# Reshaping a nanobody against a folate-binding domain protein

The target is an aminomethyltransferase folate-binding domain-containing protein from Planctomycetota.

Target sequence: MVEIKLMHKSPFNVVHQKLDANFGIFDGWSLPADFGDTGAESKALSESCAVVDLCSFGRIQISGKAAKETINTLFSAENGKIRPDSWAWAKPIDYNGKTLCRIFRLNGGYTLLTQPSQTDSLCQWVQSAAEEGVSVTNVTNKTAMLGLYGPKAFDSMRGVLPFDIDHLDTGDVEKISFMMLSFTLLRGSWLDTEGLELICPAAAGPLAAGAVAKYRHKHNITPAGMDSLRRAIQQHHE

Starting nanobody: QVQLVETGGGLVQPGGSLRLSCTASGFTSKNSVATWYRQAPGKQRELVAVISDRTGYINYTDSVRGRFTISRDNTKNMVYLQMNSLKPEDTAVYYCNVNFPDSWGQGTQVTVSS

Numbering runs sequentially along each chain. The nanobody's CDR1 lies against a target strand, pairing backbones through N31 and target F23. CDR2 covers target I25 and reaches D227, while CDR3 meets target K9, N13 and Q17. All structures and outcomes here are model predictions, so experiments could tell a different story.

## R54Y

Before I order R54Y, tell me: does it hurt binding? No, it is predicted to help. In CDR2, arginine touches target A33 and forms a salt bridge with D227. Tyrosine gives up the bridge but packs against target N22, A33 and D34, hydrogen bonding to D34. Broader packing with a polar tip seems to outweigh the charge pair. This mutant becomes the current lead.

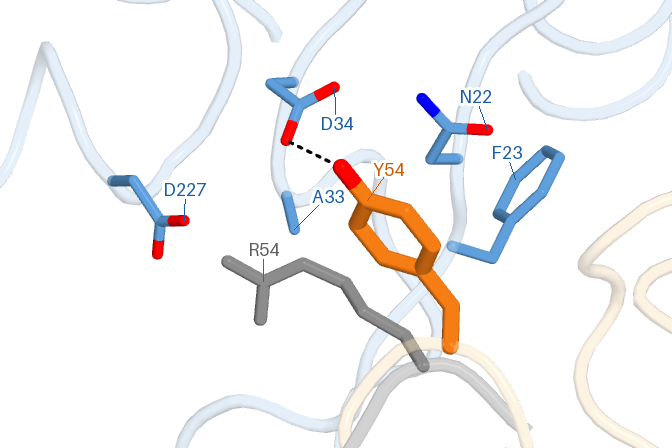
R54Y near target N22, A33, D34 and D227, with the old side chain gray, the new one orange and target residues blue. In every panel, a dashed line is a polar contact in that particular model; only those that persist from model to model count as bonds in the text.

## N31H

Does N31H leave binding better or worse than the current lead's? Worse, by prediction. Asparagine hydrogen bonds to target N22 and pairs backbones with F23. With histidine, the complex cannot be placed reliably, so blaming the lost hydrogen bond is only a guess. The lead keeps N31.

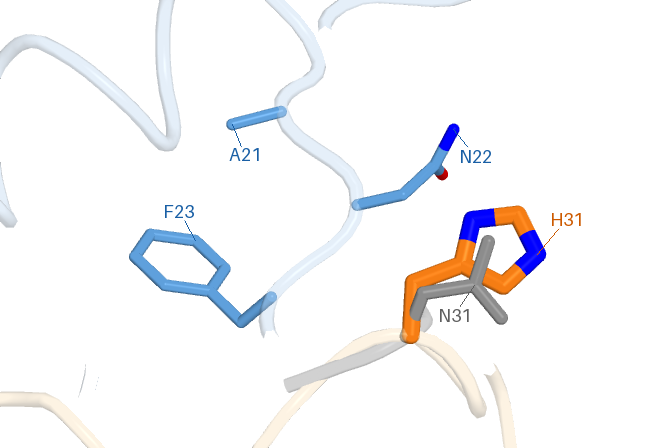
N31H beside target A21, N22 and F23.

## N31H+S32V+P101R

Would N31H+S32V+P101R disrupt binding? No, predicted binding improves. The nanobody shifts, and H31 retains the packing on target N22 and the backbone pairing with F23. Binder position 32 only grazes target F23, before and after. In CDR3, a loosely touching proline gives way to an arginine that packs against and hydrogen bonds to target Q17.

Binder S29, K30 and Y54 also gain hydrogen bonds, to target A21, N22 and D227 respectively. No single replacement can take the credit, but histidine's effect evidently depends on its company. All three carry forward.

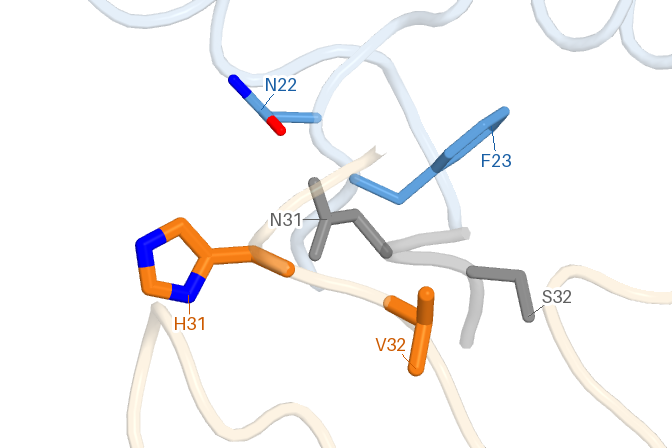
N31H and S32V beside target N22 and F23.

## F100Y

If we order F100Y, should we expect binding to suffer? Yes, the model says it does. Both rings pack on target M7, K9 and S30. The tyrosine mutant gains a backbone hydrogen bond to target Q17, but binder R101 loses its own bond there. The added hydroxyl may nudge CDR3 out of place, and F100 stays.

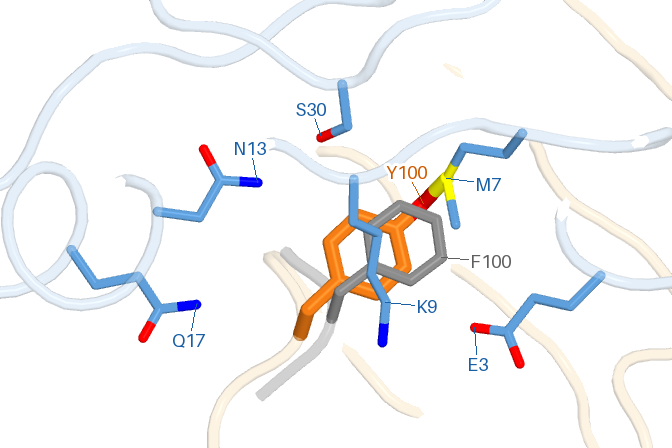
F100Y among target M7, K9, Q17 and S30.

## K30Y

Is binding better or worse with K30Y? It is predicted to be far worse. Binder K30 hydrogen bonds to target N22 through its backbone, which tyrosine could in principle do too, yet no dependable arrangement emerges. A bulky ring may fit poorly in this stretch of CDR1. The lead is unchanged.

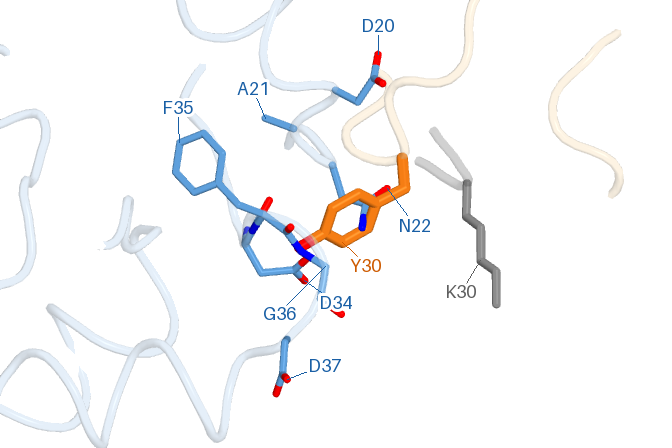
K30Y laid onto the earlier design's pose, near target D20, A21, N22 and D34.

## T28P

Would T28P disturb binding? Yes, predicted binding falls sharply. Proline packs on target D20, which threonine only brushes. Over in CDR3, however, R101 lets go of target Q17 and N99 loses its backbone bond to target N13. Stiffening CDR1 may alter how the neighboring loop sits, so T28 remains.

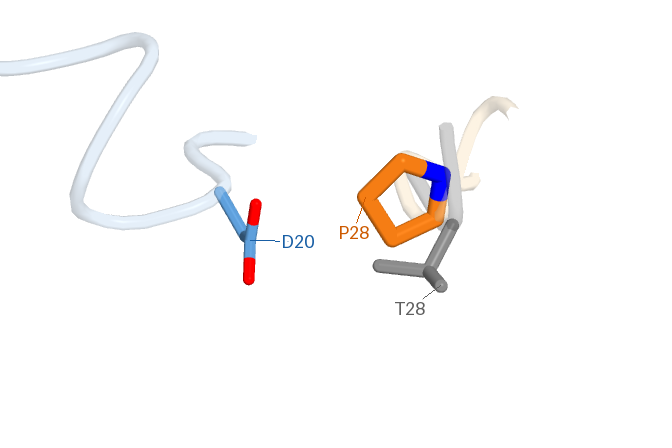
T28P next to target D20.

## S52N+Y54K+R101Q

Before S52N+Y54K+R101Q goes on the order sheet, does it hurt binding? Yes, severely, in the model. In the lead, S52 rests on target I25, Y54 engages A33 and D227, and R101 holds Q17. The mutant has no trustworthy placement, so the damage cannot be divided among its replacements. None is kept.

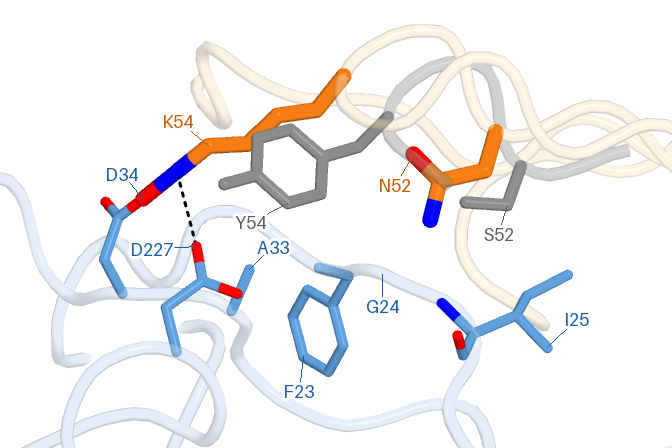
Y54K and S52N near target G24, I25, A33 and D227.

## Y57L

Does Y57L bind better or worse than the current lead? Much worse, the prediction says. This CDR2 tyrosine packs against target I25. Leucine might seem a natural hydrophobic partner, but the model cannot settle on a complex. The ring's reach or its hydroxyl may matter, and Y57 stays.

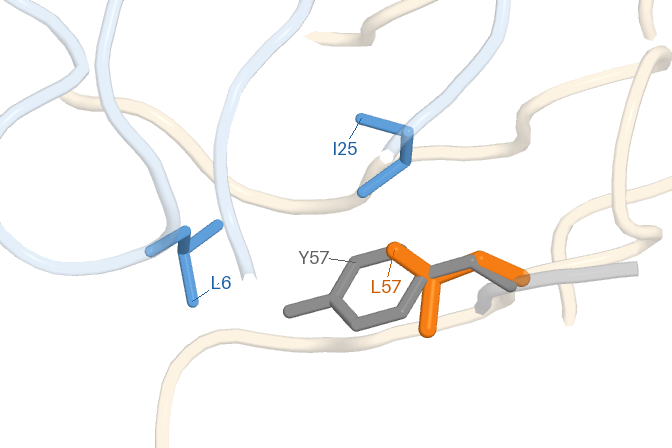
Y57L laid onto the earlier design's pose, near target L6 and I25.

## V32L

Would V32L disrupt binding? Yes, the computed loss is large. Both side chains scarcely reach target F23, yet the nanobody shifts. Direct contacts explain little here, though valine's branching close to the backbone may help shape CDR1. The lead keeps valine.

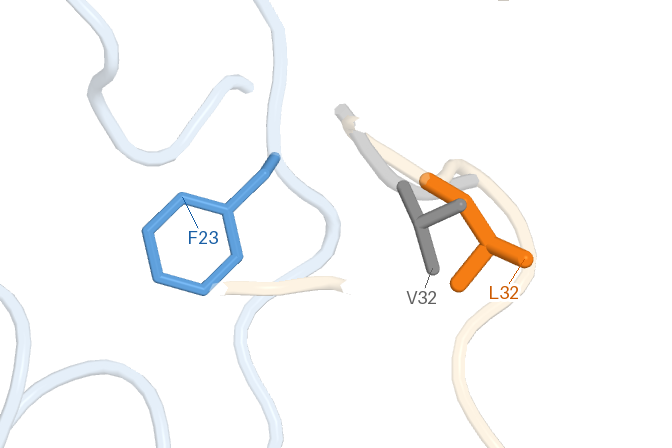
V32L beside target F23.

## S52D

Suppose we order S52D: does binding suffer? No, it is expected to improve. Serine packs on target I25, while aspartate also touches G24 and hydrogen bonds to the I25 backbone. A carboxylate is a good acceptor for an exposed backbone NH, which probably helps secure CDR2 to the strand. This mutant is the new lead.

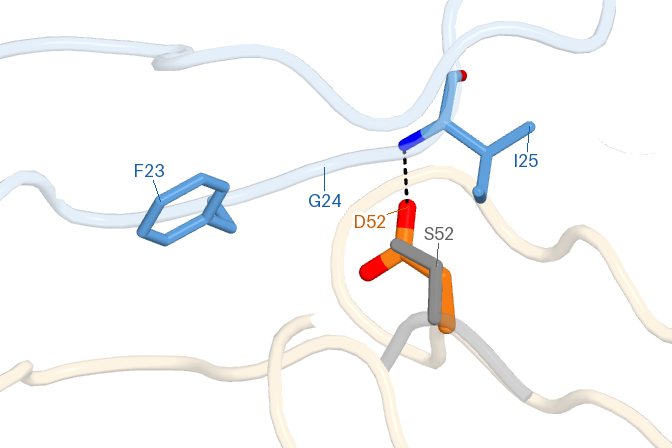
S52D against target F23, G24 and I25.

## D102L

With D102L, does the nanobody hold the target more or less tightly than the current lead does? Far less tightly, as modelled. The CDR3 aspartate forms a salt bridge with target K9, whereas leucine finds no lasting partner. Binder F100 also loses its backbone bond to target K9, and R101 its bond to Q17. The charge pair appears to steady the whole loop, and D102 is retained.

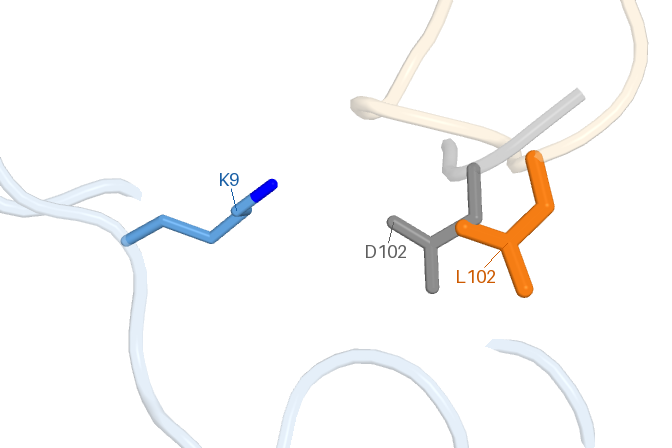
D102L near target K9.

## V32S

Would V32S upset binding? Yes, predicted binding drops steeply. Serine grazes target F23 just as valine does, so contacts again offer no explanation. Although the starting design has serine here, the loop containing H31 seems to need valine's shape, which would also fit the result for N31H alone. V32 stays.

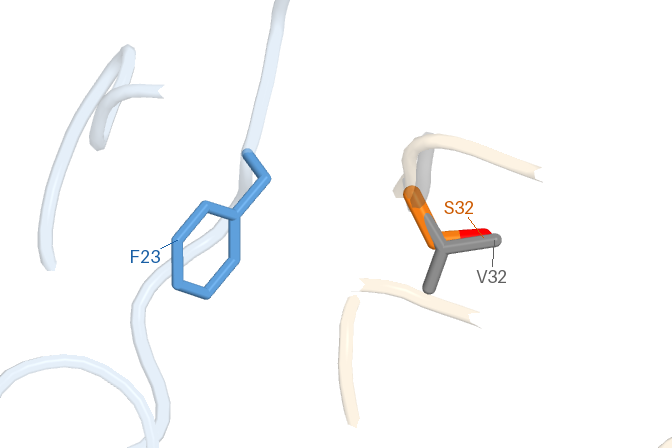
V32S beside target F23.

## F100Q

Before I order F100Q, does it cost us binding? No, the model predicts a gain. Glutamine preserves the packing on target M7 and K9 and the backbone bond to K9, though not the one to N13. It also hydrogen bonds to target S30, where phenylalanine only packs.

Elsewhere, binder Y57 gains a bond to the target L6 backbone. A flexible amide may reach a polar partner that tyrosine's rigid ring could not. The lead now carries Q100.

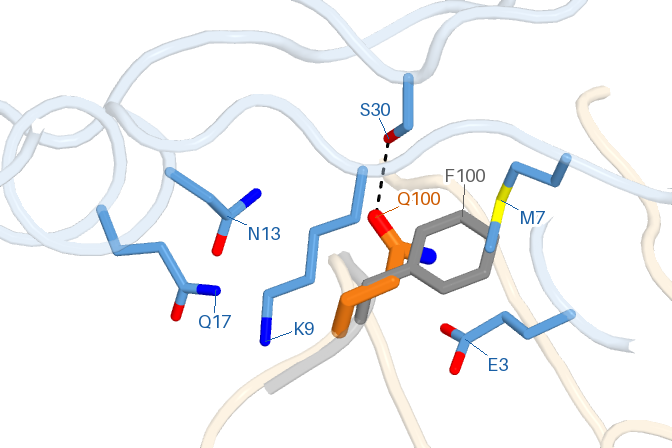
F100Q among target M7, K9, N13 and S30.

## T55S+Y57N+R101P

Is binding better or worse after T55S+Y57N+R101P? The prediction is far worse. In the lead, T55 bonds to the target I25 backbone and packs on F26, Y57 engages L6 and I25, and R101 holds Q17. In the mutant, S55 and N57 make no persistent contact, P101 merely skims target K9 and N13, and the nanobody shifts. Several anchors vanish together, so no single replacement can be blamed. The lead stands.

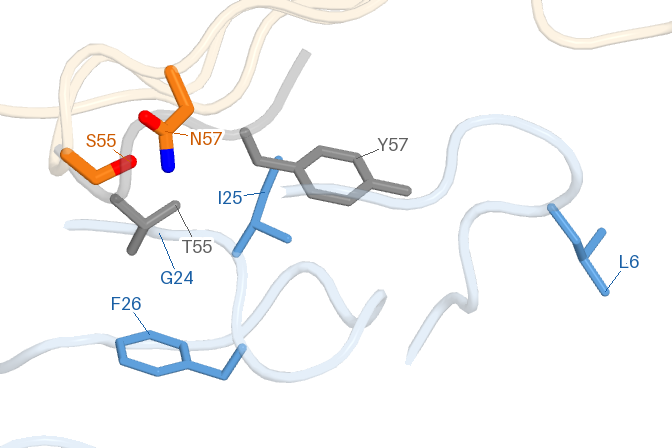
T55S and Y57N near target L6, G24, I25 and F26.

## What this target wants

The best design is N31H+S32V+S52D+R54Y+F100Q+P101R. Its modelled interface is confident, and it is predicted to bind far better than the start.

Final nanobody: QVQLVETGGGLVQPGGSLRLSCTASGFTSKHVVATWYRQAPGKQRELVAVIDDYTGYINYTDSVRGRFTISRDNTKNMVYLQMNSLKPEDTAVYYCNVNQRDSWGQGTQVTVSS

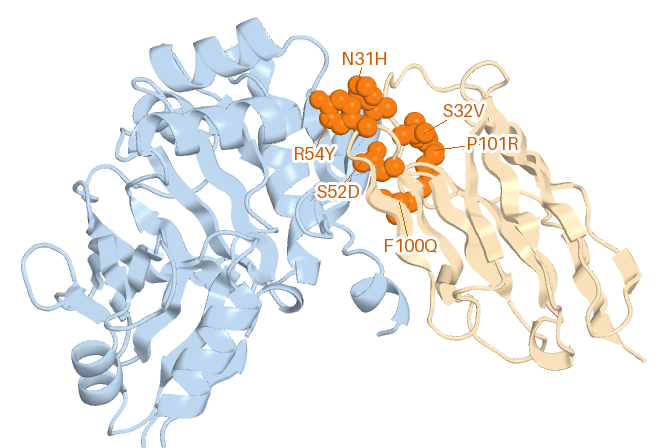
The final complex, with the target pale blue, the binder pale orange and side chains that differ from the start as orange spheres.

The predictions favor a binder that follows the target strand from N22 to F26. CDR1 supplies backbone hydrogen bonds through K30 and H31, apparently supported by V32. CDR2 does best with an acceptor, D52, at the target I25 backbone, alongside T55, and with tyrosines at 54 and 57 facing target A33/D227 and L6/I25.

In CDR3, the favored set is a flexible amide at 100 for target S30, arginine at 101 for target Q17, and an acid at 102 for target K9. The predictions argue against proline at binder position 28, tyrosine at 30 or 100, leucine at 57 or 102, and either leucine or serine in place of V32, however little that residue touches the target.